Engineer: What surface does the binder cover?

Analyst: A mostly helical patch on a co-chaperone DjlA N-terminal domain-containing protein from Candidatus Marinimicrobia, mixing hydrophobic and charged side chains. All structures and binding changes here are computed, not measured.

Engineer: The target is MLIKYERAEDAFLAVAWAIVVADRVGSALERNFMHADVKSIALFNDYTEEEYSNMVGAMYMKANQTFLDESGVLIDERVLEMIAAVNDCLNSEDCLEVYRMAVGIACVDELCKEEIELLALLQSGLNIGETDAIEAHKEFKYMI

The starting minibinder is DIREELREALTDREWRKFMLLARRFLRQGNLPLLYELFAKVAKEAGIDVSDLESDFEEFVRELRRQ

Step one replaces the binder's F18->E, R23->K, R24->A and R27->L. How does that compare with the start, our first incumbent?

Analyst: It falls far short in predicted binding, with no reliable pose. On helix 2, F18 packs against target F33, while R24 pairs with target D37 and touches F140 and M143. R23 and R27 only graze M143. Losing the first two plausibly matters most, but neither is isolated.

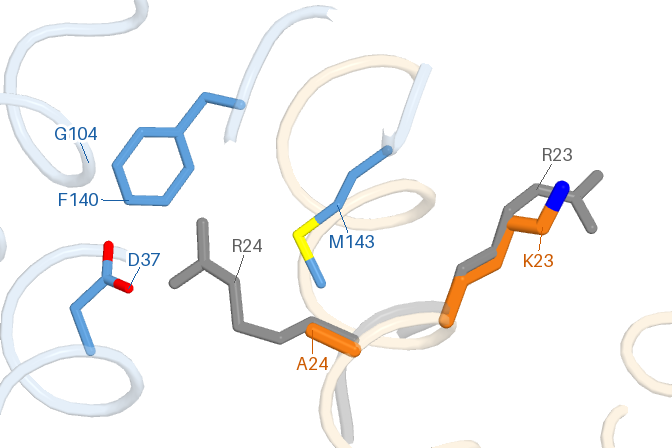
R24->A and R23->K on the earlier pose near target D37, F140 and M143, with old side chains gray, new ones orange and target residues blue. Throughout, dashed lines are the polar contacts of just the one model drawn; some don't hold up in repeat predictions, and the text doesn't count them.

Engineer: Should L20->Y be avoided?

Analyst: No, it boosts predicted binding and becomes the incumbent. This helix 2 position trades target I144 for F140 and M143, probably a good setting for an aromatic ring. Binder R24 leaves F140 and gains a hydrogen bond to target S40, while E14 loses one to S27.

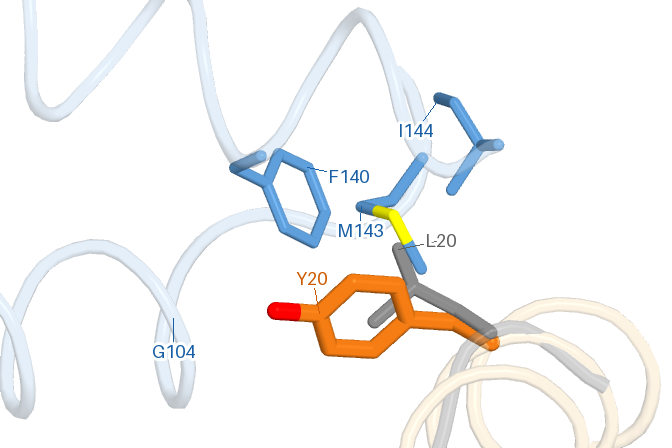
L20->Y near target F140, M143 and I144.

Engineer: Is Y20->L, R24->S, L37->N and E44->D an improvement?

Analyst: No, a large predicted regression, without a credible pose. It removes the ring and the arginine's salt bridge, and shortens two helix 3 contacts: L37 on target F33, and E44 on A28 and L29. The blame cannot be divided.

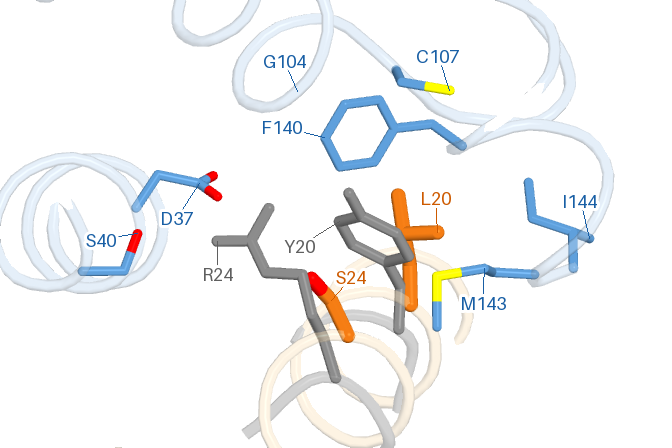
Y20->L and R24->S near target D37, S40, F140 and M143.

Engineer: Gain, loss or no change from K17->M, F18->E, R24->L and F25->A?

Analyst: A heavy predicted loss, and the placement is uncertain. Helix 2 gives up the charges that pair K17 with target E30 and R24 with D37, plus the rings of F18 on target F33 and F25 on A36 and S40. Any could contribute.

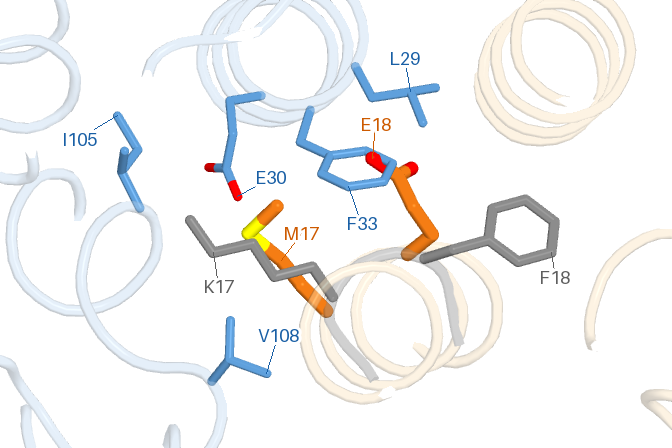
K17->M and F18->E on the earlier pose near target E30, F33 and I105.

Engineer: Would L10->M, E14->Q, K40->A and I47->L bind weaker or stronger?

Analyst: Stronger, the model predicts, so all four carry forward. On helix 3, A40 keeps the contact with target N32 without putting a positive charge beside K39. On helix 2, Q14 keeps target F33, leaves L29 and sheds a negative charge near E30. Less repulsion may offset the two salt bridges binder R13 loses, though no replacement is isolated. In the loops, position 10 still only brushes target L29, and 47 has no lasting contact.

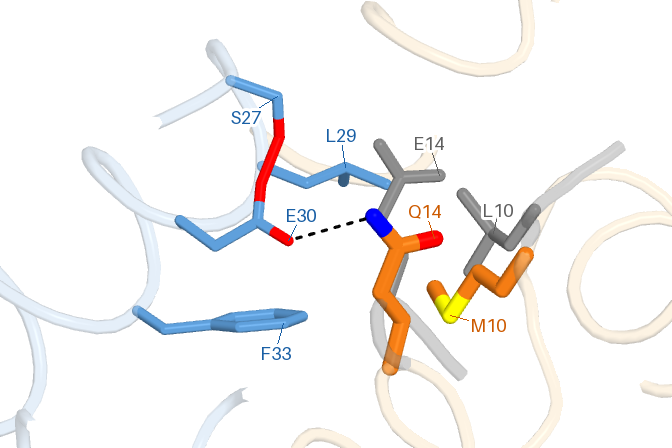
E14->Q and L10->M near target L29, E30 and F33.

Engineer: Any binding penalty from Q14->I?

Analyst: Yes, a large predicted penalty. Both side chains pack on target F33. Elsewhere, binder V41 gains F33 and E36 stops packing on target K39, which hardly explains the size. Isoleucine's branched, nonpolar shape may suit this partly polar spot poorly.

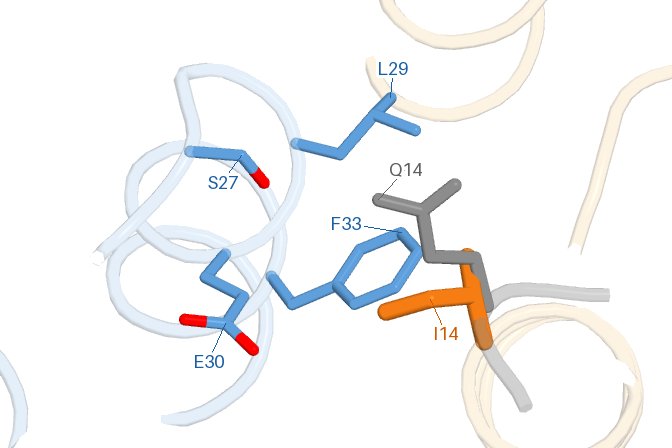
Q14->I near target L29, E30 and F33.

Engineer: How does Q14->M, K17->R, R24->E and F25->L compare with the incumbent?

Analyst: It is predicted to fall far below, with no dependable pose. In the incumbent, K17 and R24 both pair with target D37, so glutamate at 24 probably brings repulsion. But Q14's packing on target F33, K17's hydrogen bond to the G104 backbone and F25's fit on A36 and S40 are also at stake.

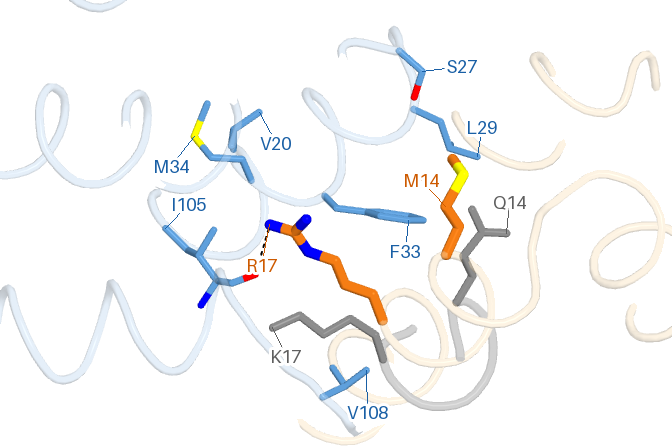
K17->R and Q14->M near target L29, F33, I105 and V108.

Engineer: Should R16->V, L37->T and V41->Y be avoided?

Analyst: As a set, yes: predicted binding drops sharply and the pose is unresolved. R16, on helix 2, only skims target M143 and I144, whereas helix 3 rests L37 on F33 and V41 on L29. Threonine may cover too little, and tyrosine may crowd.

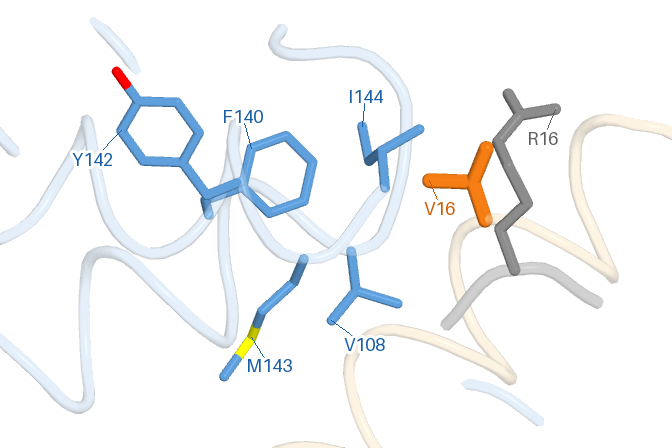
R16->V near target Y142, M143 and I144.

Engineer: Does R13->N improve binding?

Analyst: No, predicted binding is about level, so the incumbent stays. This helix 2 residue loses contact with target E110 and a hydrogen bond to the D109 backbone, but still packs on D109. Those lost contacts appear dispensable.

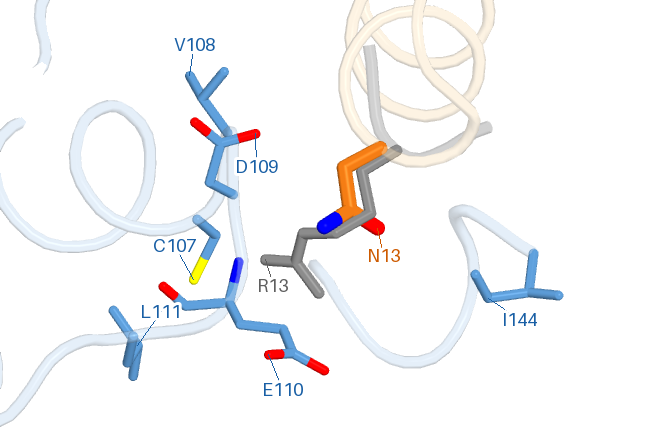
R13->N near target D109 and E110.

Engineer: Gain, loss or no change from M10->A?

Analyst: A predicted loss. The loop methionine's light touch on target L29 disappears, although binder R13 regains a salt bridge to D23. Such a faint contact explains little; the larger side chain might also support the binder's fold.

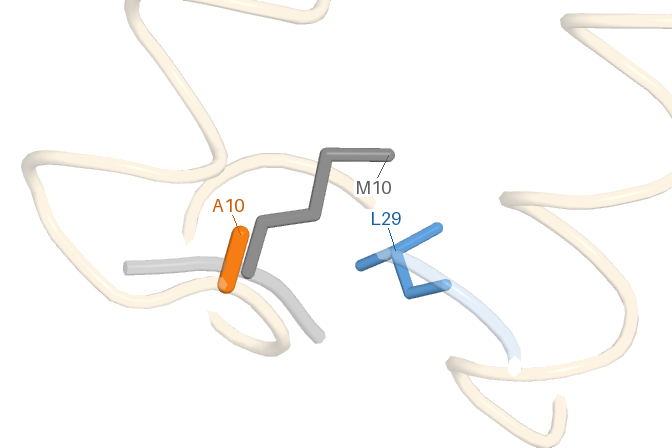
M10->A near target L29.

Engineer: Would E36->K bind weaker or stronger?

Analyst: Probably neither; the predictions are roughly equal, and E36 stays. On helix 3, glutamate pairs with target K39 but sits near E49, while lysine pairs with E49 instead. One salt bridge seems to substitute for the other.

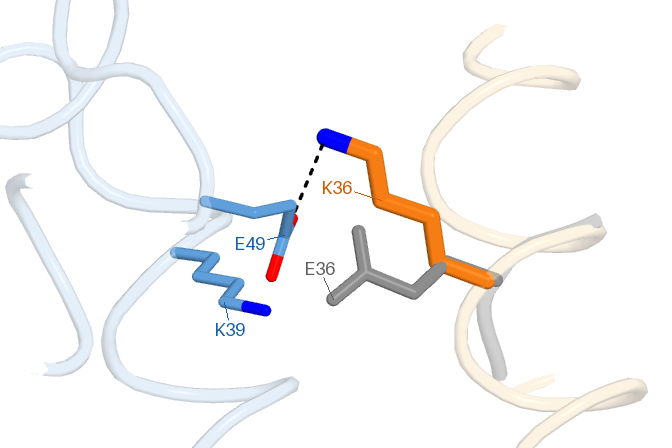
E36->K near target K39 and E49.

Engineer: Any penalty from D1->S, D51->N and S54->E?

Analyst: None; it is a predicted bonus, and the new incumbent. Positions 1 and 51 lie in loops and 54 on helix 4, all without lasting target contact. Binder R16 gains packing on target D109, and L37 on A36, so any benefit is presumably indirect.

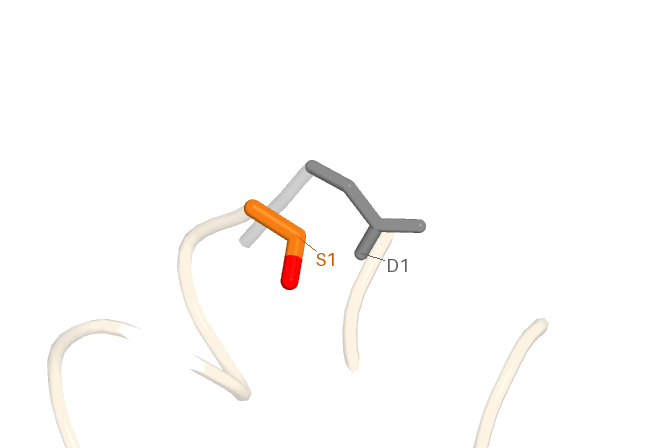
D1->S, with no target residue close enough to draw.

Engineer: How does A22->S compare with the incumbent?

Analyst: It matches closely in the predictions and is not kept. Neither side chain at this helix 2 position engages the target. Binder R13 picks up target D23, to no evident advantage.

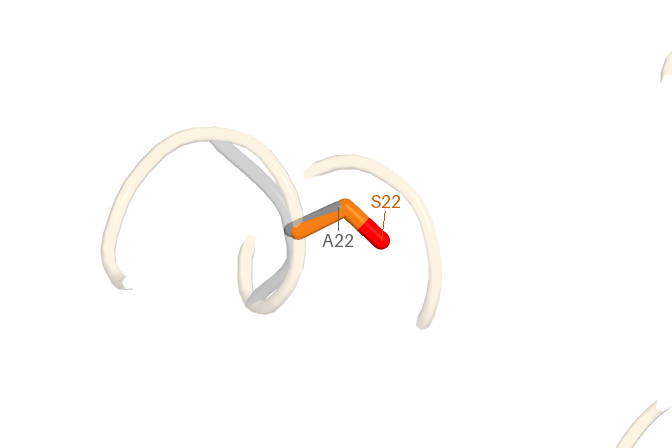
A22->S, with no target residue near enough to show.

Engineer: Should R16->E, K17->Y, L37->F and A40->G be avoided?

Analyst: Together, yes: predicted binding plunges and the pose shifts. Positions 16 and 17 lose salt bridges to target D109 and D37. Y17 spreads across target F33, V108 and neighbors and hydrogen-bonds to D37, F37 keeps F33 and A36, and G40 scarcely reaches N32. Wider contact apparently fails to repay the lost charge pairs, and glycine may also loosen helix 3.

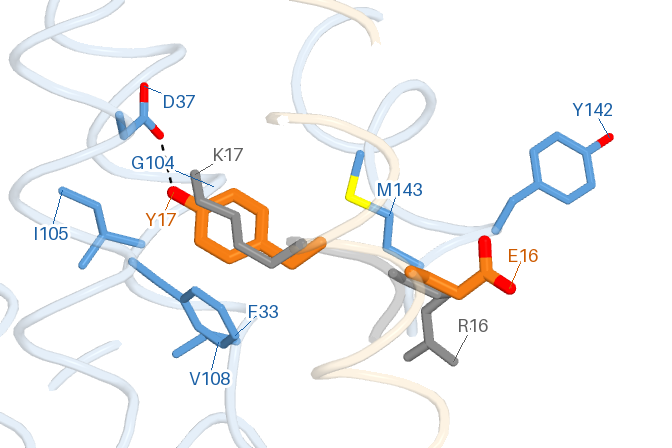
K17->Y and R16->E near target F33, D37, V108 and Y142, with the old binder laid onto the new pose.

Engineer: Is L33->I an improvement?

Analyst: No, a predicted regression. This helix 3 residue moves from target K39 and S40 to A36 and K39. Binder R24 loses its hydrogen bond to S40, and E36 its packing on K39. Branching nearer the backbone probably disturbs the local fit.

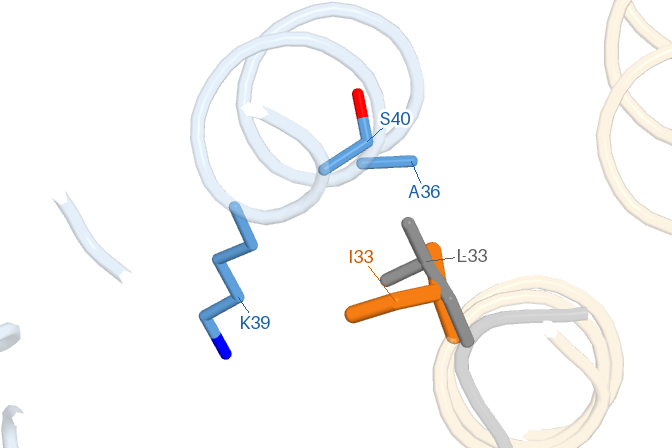
L33->I near target A36, K39 and S40.

Engineer: Gain, loss or no change from A9->I, R16->Y and Y20->L?

Analyst: A large predicted loss, with a shifted pose. Position 16 trades its salt bridge with target D109 for Y142, M143 and the E139 backbone. L20 touches E139 instead of F140 and M143, consistent with the earlier preference for tyrosine. Position 9, on helix 1, loses its faint contact with target L29.

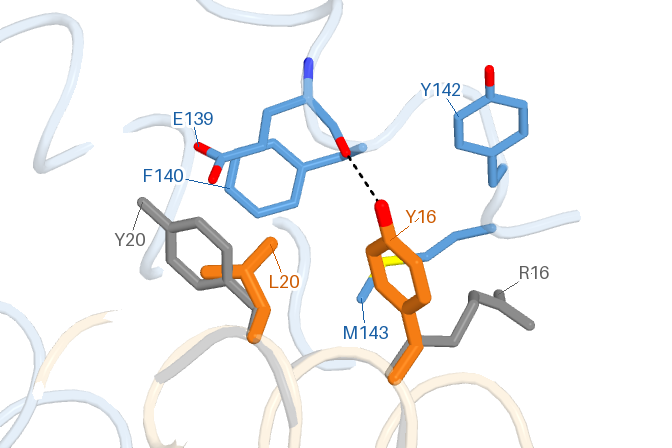
R16->Y and Y20->L near target E139, F140, Y142 and M143, with the old binder laid onto the new pose.

Engineer: Which design is best overall?

Analyst: The one from step twelve, predicted to bind far better than the start, with a confidently modelled interface. It carries D1->S, L10->M, E14->Q, L20->Y, I47->L, K40->A, D51->N and S54->E.

Its sequence is SIREELREAMTDRQWRKFMYLARRFLRQGNLPLLYELFAAVAKEAGLDVSNLEEDFEEFVRELRRQ

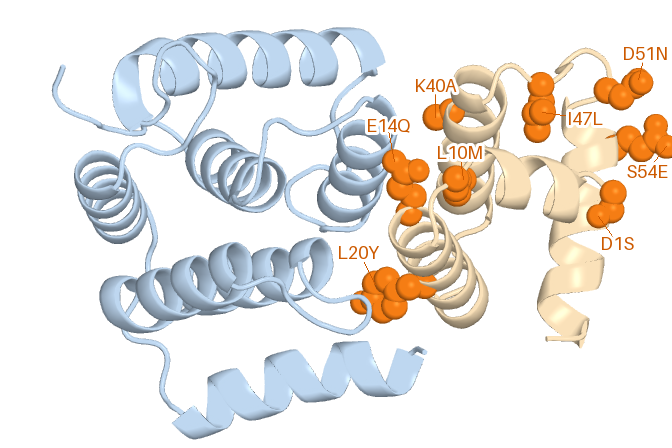
The final complex, target pale blue and binder pale orange, with side chains that differ from the start as orange spheres.

Engineer: What does this target want from a binder?

Analyst: The predictions favor hydrophobic cover on target F33 from binder F18, L21 and L37, on L29 from V41, and on A36 from F25. Around that, they favor positive K17 and R24 at target D37, R16 at D109, and small, neutral A40 near K39. Those assignments rest on contacts and combined replacements.

Single replacements give firmer support for tyrosine at binder position 20 against target F140 and M143, glutamine over isoleucine at 14, leucine over isoleucine at 33, and methionine over alanine at 10. Positions 13, 22 and 36 tolerate the alternatives tried. The predictions argue against stripping several charge pairs and hydrophobic contacts from helices 2 and 3 at once.